Scientist: The target is a START-like domain-containing protein from Bacteroidota: MQTKEKYQLEVTVNASPQLLYQYISTPAGLASWYADDVRANEEIYTFVWNGVEEAAQILRKKLDDHIRFHWEDDNDASTYFEIKINVNDMTQEVSLIITDFALPNEIEEAKQLWELQINDLKAKIGAN

The starting nanobody, numbered sequentially like the target, is: QLQLVESGGGLVQAGGSLRLSCTASGFGATTGWFRQGPGKEREFVASITALLGTTYYADSVKGRFTISRDNAKNTLYLQMNSLKSEDTAVYYCATTDEMIVEPLKVSDIDYWGKGTRVTVSS

A model of the two together, with the target as the first chain:
């Protein structure tokens, strides 16, 4: 039986934590770069890609810091994806740290997709 | 600014009930109760989220304890029924600015009260 493994990537984004948080935590913000559309009902977000809906439950969130989701269709209750805003104490550089889960043979492709999506975010908010 | 003040602790016989209160100038996104029994680590008891009122309970207290809040009075309650000697502990009110839709850990907490002692006699 194949199990998903945790992976992580970090992408520098030259924008304030407050601006980034609006884009990673709200339906409208996520729909601008991550999904075609996003709807919310309480703690459940429904993401739409090419007409296909995928529901996720928010597990944790903190203003200007992070948001973590669990996909409702994932039978492994320990999995999640998280978008965290990181400010480097030494350089003050701002980055997004993504923590996610995928099958081992899919991790490299998943990282590439995240990088493409975050590049779209950077273009939309004018961050390079 | 945030000060959490617990009250309502005391001595009670097994099978009895107590209601704990916690007052504050304001609570964070998630608020709850922890307890520390003699010689034990501080452990999660119950939590409630500010926005949706979602509650979680430790397995050891499910069905016996009820967490609730009164937003108008900035007060959090823990109704404790069917008390057992194992419930003897110092009970702490706790809050965090993080919205957490799962049982809380000690590491999640931003602010702690000073605690109120509950002693359950057999």
């Amino acid at each position: 039986m194949q199990t998903k493994e945790k992976y992580q990537l970090e992408v520098t984004v030259n924008a304030s934590p407050q601006l980034l948080y609006q884009y990673i935590s709200t339906p409208a913000g996520l729909a601008s770069w991550y999904a075609d559309d996003v709807r919310a009902n309480e703690e459940i977000y429904t993401f739409v890609w090419n007409g296909v809906e995928e529901a996720a439950q928010i597990l944790r969130k903190k203003l200007d810091d992070h948001i973590r989701f669990h996909w409702e269709d994932d039978n492994d209750a320990s999995t999640y994806f998280e978008i965290k805003i990181n400010v480097n104490d030494m350089t003050q550089e701002v980055s997004l740290i993504i923590t996610d889960f995928a099958l081992p043979n899919e991790i490299e492709e998943a990282k590439q997709l995240w990088e493409l999506q975050i590049n779209d975010l950077k273009a939309k908010i004018g961050a390079n | 600014q945030l000060q959490l003040v617990e009250s309502g602790g005391g001595l009670v016989q097994a099978g009895g009930s107590l209601r704990l209160s916690c007052t504050a100038s304001g609570f964070g996104a998630t608020t709850g109760w922890f307890r520390q029994g003699p010689g034990k680590e501080r452990e999660f008891v119950a939590s409630i989220t500010a926005l949706l009122g979602t509650t979680y309970y430790a397995d050891s207290v499910k069905g016996r304890f009820t967490i609730s809040r009164d937003n108008a009075k900035n007060t959090l309650y823990l109704q404790m029924n069917s008390l057992k000697s194992e419930d003897t502990a110092v009970y702490y009110c706790a809050t965090t600015d993080e919205m957490i839709v799962e049982p809380l850990k000690v590491s999640d907490i931003d602010y702690w009260g000073k605690g109120t002692r509950v002693t359950v006699s057999s």

Colleague: All structures and outcomes here are computed predictions, untested by experiment.

Scientist: What does D108W, in the binder's CDR3, do?

Colleague: It is predicted to impair binding severely. D108 forms a salt bridge with R60, on a strand of the target, and with tryptophan there the nanobody cannot be placed with confidence. Losing the charge is a likely cause, though the added bulk may also matter. The starting design remains the current lead.

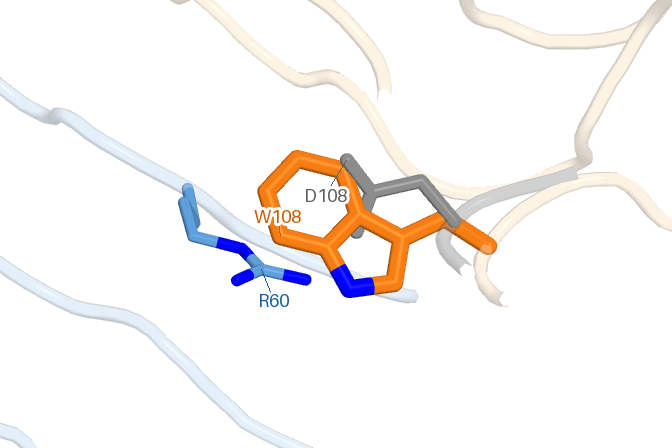
D108W is shown with target R60, with the old side chain in gray, the new one in orange and the target residue in blue. Dashes in these pictures mark polar contacts in a single prediction; the description keeps to bonds found in a majority of the models.

Scientist: How about L52R in CDR2 with E102S in CDR3?

Colleague: That design comes out behind in the prediction and is dropped. Like the leucine, R52 lies against the target's loop residues E42 and E43, and it adds a salt bridge to E43. Serine at 102, however, gives up the salt bridge to target R60. That loss may outweigh the gain, but the two effects are not separated.

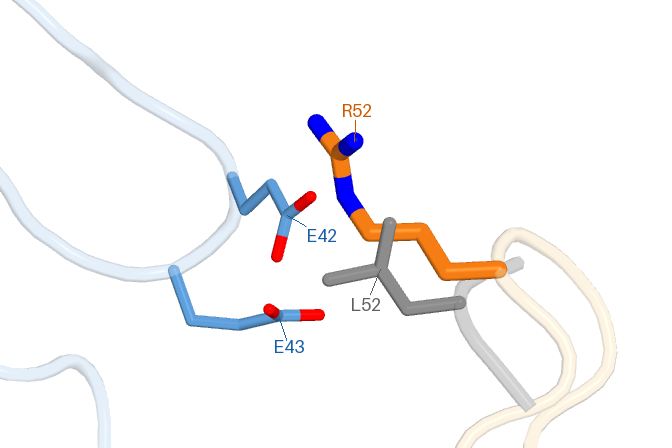
L52R is shown with target E42 and E43.

Scientist: And L51S, also in CDR2?

Colleague: It is predicted to improve binding. The leucine has no consistent contact with the target, whereas serine just reaches target E43, and binder M99 now rests against that glutamate too. A small polar side chain may fit better beside this acidic loop. This design becomes the current lead.

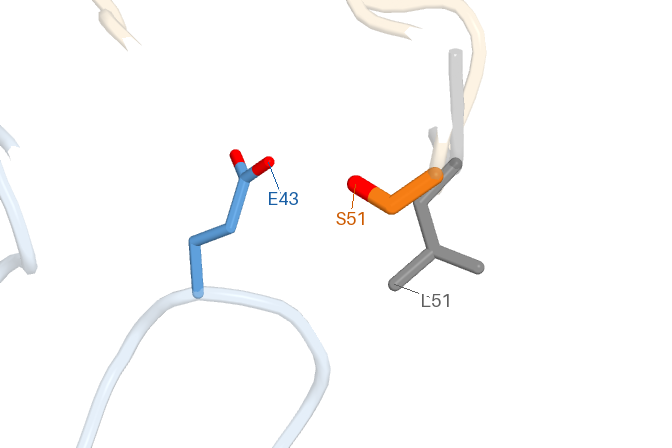
L51S is shown with target E43.

Scientist: What happens on adding E102K and D108W?

Colleague: The design falls far behind in the prediction and is discarded. Both original acids pair with target R60, and without them no reliable binding arrangement emerges. Lysine could repel the arginine, but D108W was already very damaging alone, so the share due to E102K is unknown.

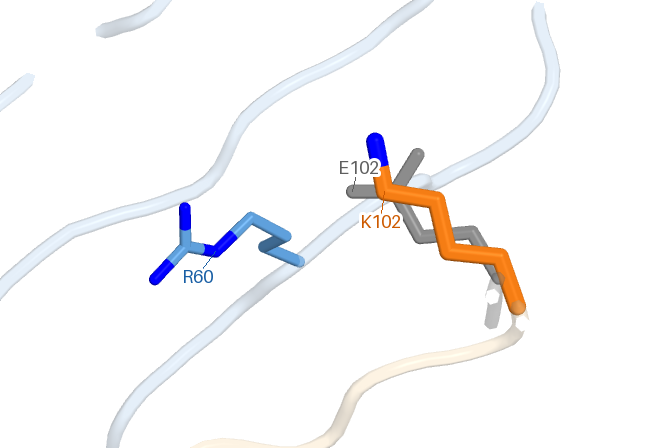
E102K is shown with target R60.

Scientist: What about T54N in CDR2 with E98D in CDR3?

Colleague: Together they are predicted to impair binding greatly, so neither is kept. T54 only grazes target E43, while E98 lies against target R60, K62 and H66, with a salt bridge to R60 and a hydrogen bond to H66. The mutant's position on the target is uncertain. Aspartate keeps the charge but may be too short for that network, although T54N could contribute.

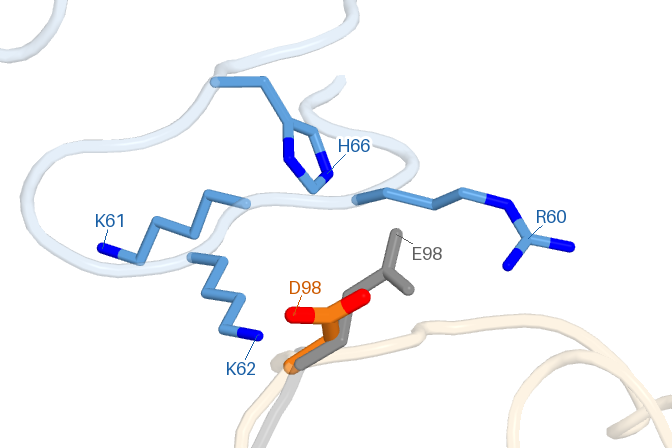
E98D is shown with target R60, K61, K62 and H66.

Scientist: How do T49H and V101I fare?

Colleague: They come out behind the current lead in the prediction, and both are dropped. In CDR3, I101 keeps valine's backbone hydrogen bond to target L59 and also reaches target E43. In CDR2, H49 loses threonine's light touch on that glutamate, and binder L52 loses contact with target E42. The histidine may disturb how CDR2 sits, but it is not tested alone.

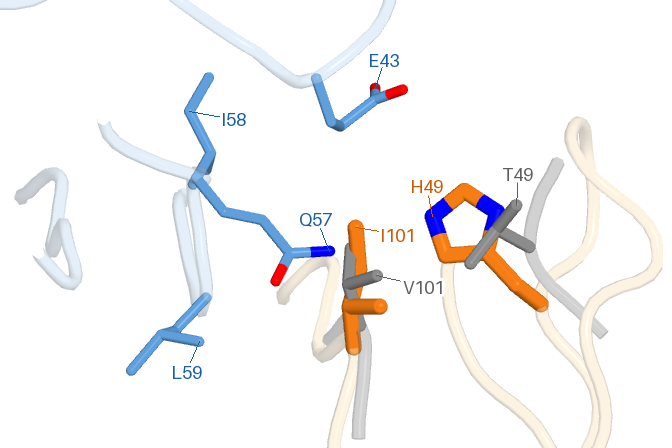
V101I and T49H are shown with target E43, Q57, I58 and L59.

Scientist: And M99D with E102W, both in CDR3?

Colleague: This pair is predicted to impair binding badly and is set aside. D99 keeps the backbone hydrogen bond and packing with target K61, but loses methionine's contacts with target E43 and I58. W102 trades the salt bridge to target R60 for contact with neighbouring L59. Losing both nonpolar packing and a charge pair plausibly explains the drop.

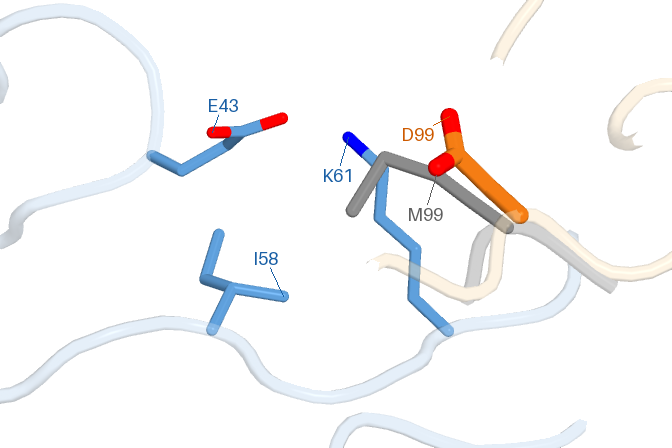
M99D is shown with target E43, I58 and K61.

Scientist: What does M99F do alone?

Colleague: Predicted binding is about unchanged. Phenylalanine meets target E43, I58 and K61 as methionine does, and the backbone bond to K61 holds. The ring seems to fit without adding anything, so the current lead keeps M99.

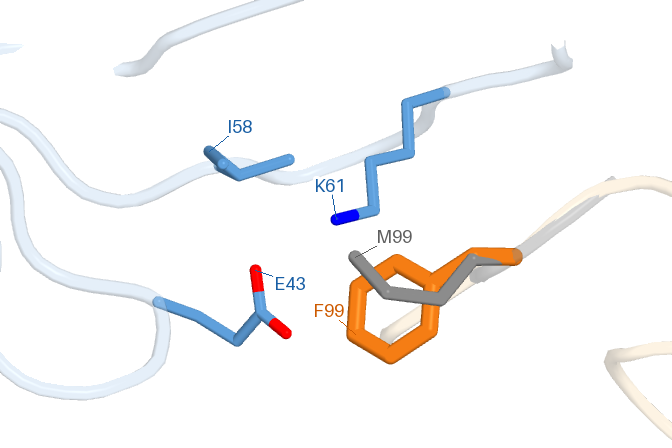
M99F is shown with target E43, I58 and K61.

Scientist: And E102D?

Colleague: It comes out roughly level in the prediction. The shorter acid still forms the salt bridge to target R60, suggesting that charge matters more than reach here. E102 stays.

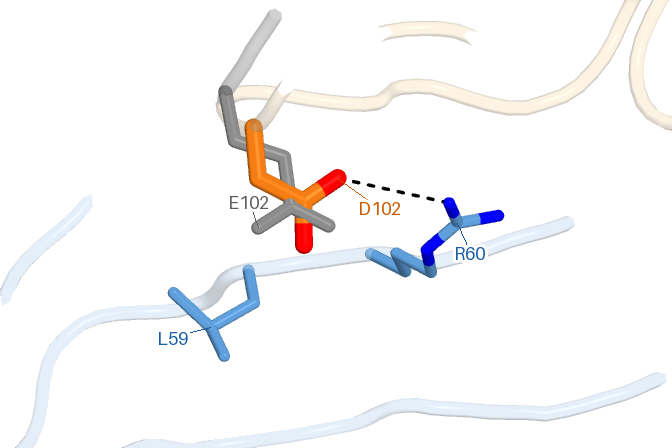
E102D is shown with target L59 and R60.

Scientist: What about M99L together with V101L?

Colleague: This design comes out ahead in the prediction and becomes the current lead. L99 still contacts target K61 but gives up target E43 and I58, which the longer L101 now covers along with target L59. The backbone bonds to the strand persist, and binder S51 gains a hydrogen bond to target E43. The leucines may share this surface more effectively, though neither can be credited alone.

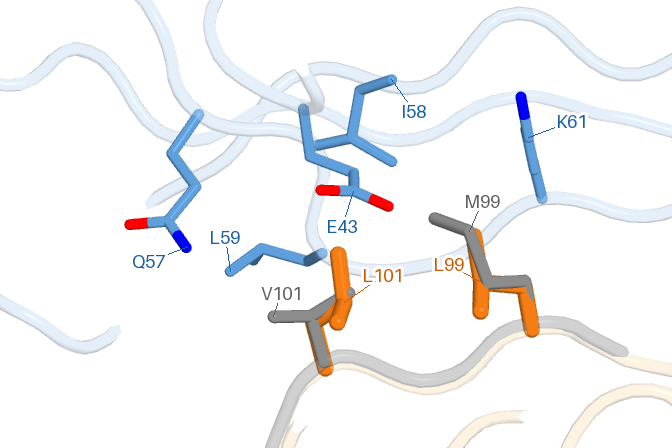
M99L and V101L are shown with target E43, Q57, I58, L59 and K61.

Scientist: Back in CDR2, what does L52F do?

Colleague: The mutation is predicted to improve binding and is carried forward. Phenylalanine sits against target E42 and E43, as leucine did, and binder L99 now touches that same E43. The broad, flat ring may cover the carbon portions of those glutamates better.

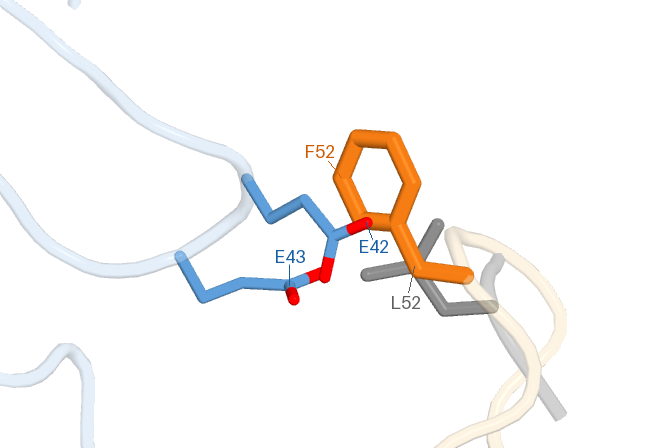
L52F is shown with target E42 and E43.

Scientist: How does L99Y with I100V compare?

Colleague: It comes out behind in the prediction, so the current lead stands. Tyrosine keeps leucine's contacts, extends across target I58, L59 and R60, and hydrogen bonds to target E43. V100 rests against target R60, as isoleucine does. Binder T54 gains a hydrogen bond to target E43 while S51 loses its own, and binder L101 exchanges target I58 for Q57. The larger ring may unsettle its neighbours, offsetting its extra contacts.

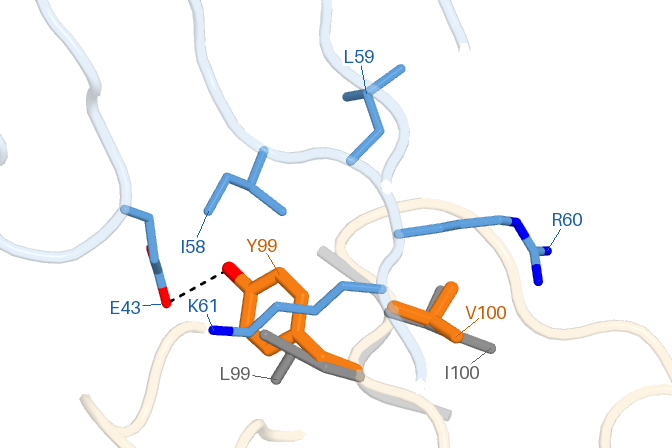
L99Y and I100V are shown with target E43, I58, L59, R60 and K61.

Scientist: And L99V with L101W?

Colleague: These are predicted to impair binding, and neither is kept. W101 adds contact with target K61 and a backbone hydrogen bond to target Q57. Meanwhile, target E43 loses its hydrogen bond from binder S51 and its packing with binder positions 52 and 99. The gains along the strand seem to come at the expense of the target's loop.

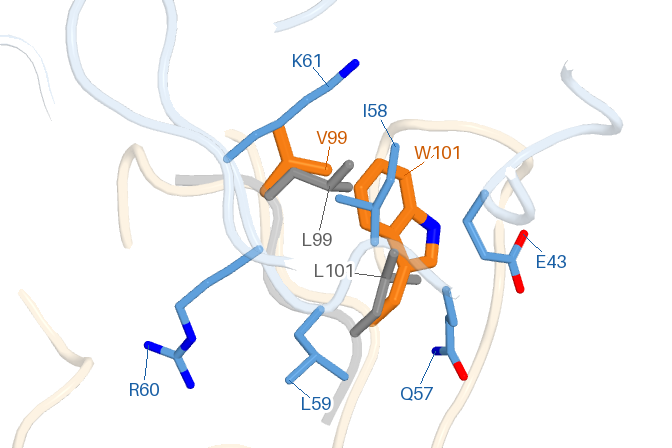
L101W and L99V are shown with target E43, Q57, I58, L59, R60 and K61.

Scientist: What about S51H?

Colleague: In the prediction, it falls behind the current lead. Serine's hydrogen bond to target E43 disappears, histidine finds no lasting contact, and binder L99 also parts from that glutamate. Histidine, like the original leucine, may be too large here, so S51 stays.

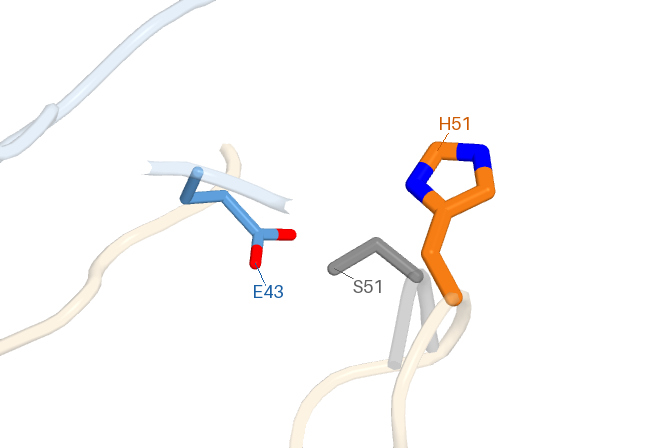
S51H is shown with target E43.

Scientist: What does I100V do by itself?

Colleague: It makes little difference to predicted binding, and I100 is retained. Both side chains lie against target R60, so isoleucine's extra carbon appears dispensable. This points to tyrosine as the likely problem in the design combining L99Y and I100V.

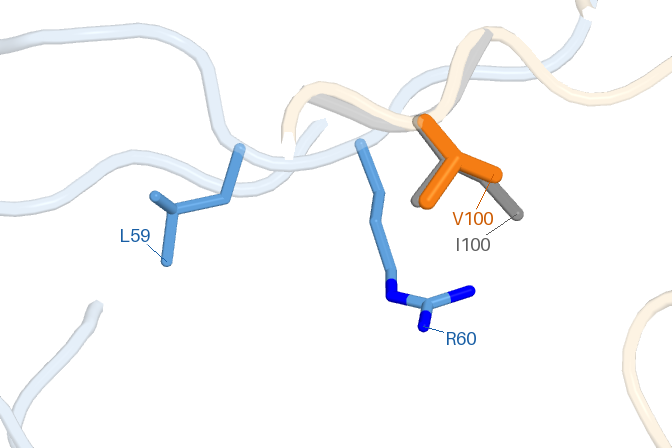
I100V is shown with target L59 and R60.

Scientist: And F52Y?

Colleague: The two come out about even in the prediction, so F52 remains. Tyrosine covers target E42 and E43 as phenylalanine does, with no evident benefit from its hydroxyl.

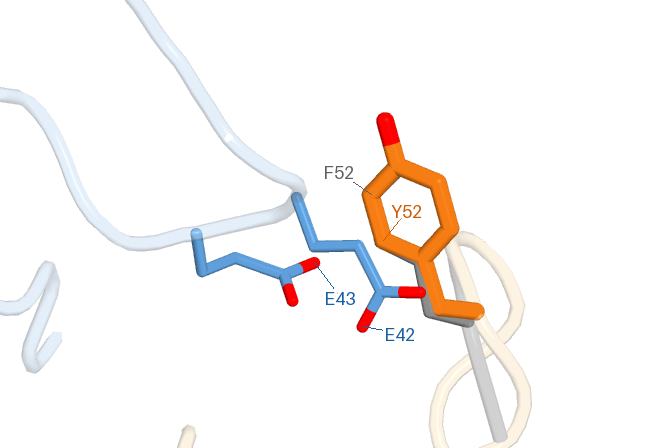
F52Y is shown with target E42 and E43.

Scientist: How do D97Y and L99W fare in CDR3?

Colleague: The combination is predicted to impair binding and is dropped. Position 97 only brushes target K62 with either side chain. W99 adds contact with target I58, but binder L101 loses it, and the hydrogen bond from binder S51 to target E43 goes too. The resemblance to L99Y suggests crowding, though D97Y may play a part.

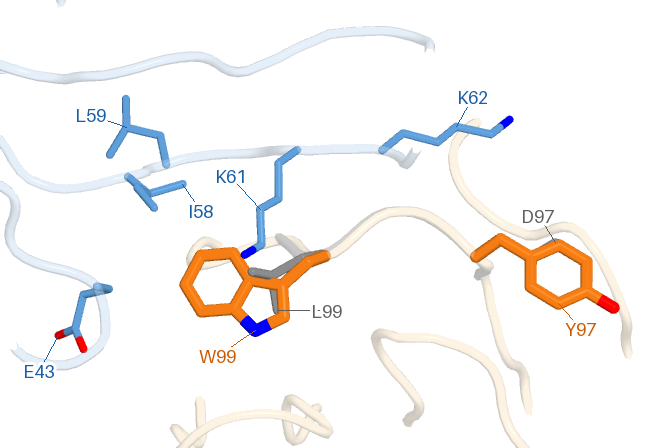
L99W and D97Y are shown with target E43, I58, L59, K61 and K62.

Scientist: Which design is best overall?

Colleague: The one carrying L51S, L52F, M99L and V101L. It comes out far ahead of the start in the prediction, with a confidently modelled interface. Its sequence is: QLQLVESGGGLVQAGGSLRLSCTASGFGATTGWFRQGPGKEREFVASITASFGTTYYADSVKGRFTISRDNAKNTLYLQMNSLKSEDTAVYYCATTDELILEPLKVSDIDYWGKGTRVTVSS

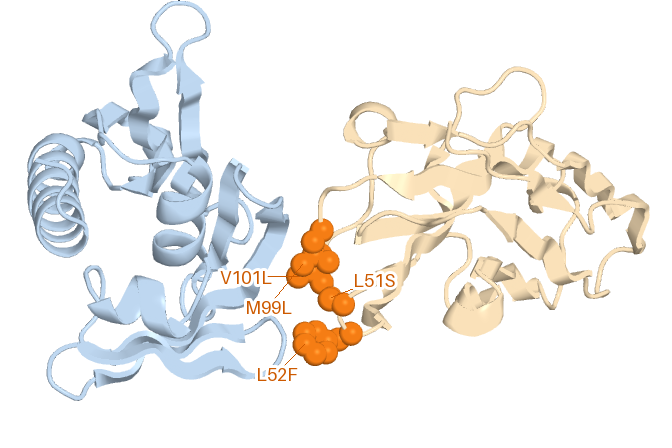
The whole final complex is shown with the target in pale blue, the binder in pale orange and the side chains that differ from the start as orange spheres.

Scientist: So what does this target want from a binder?

Colleague: The predictions favor acids at binder positions 98, 102 and 108, gathered around target R60. Either acid serves at 102, while glutamate looks safer at 98, where it also reaches target K62 and H66. Binder positions 99 and 101 bond backbone to backbone with target K61 and L59, and do best as a pair of leucines, with isoleucine or valine between them. Against the target's E42 and E43 loop, the preference is for a small polar serine at 51 and an aromatic ring at 52.

They disfavor removing the acids around target R60, putting a large residue at 51, and the combinations that place aspartate, tyrosine or tryptophan at 99 or tryptophan at 101. Extra contacts from a bulky side chain bring no predicted gain when neighbouring binder residues lose their hold on target E43 or I58.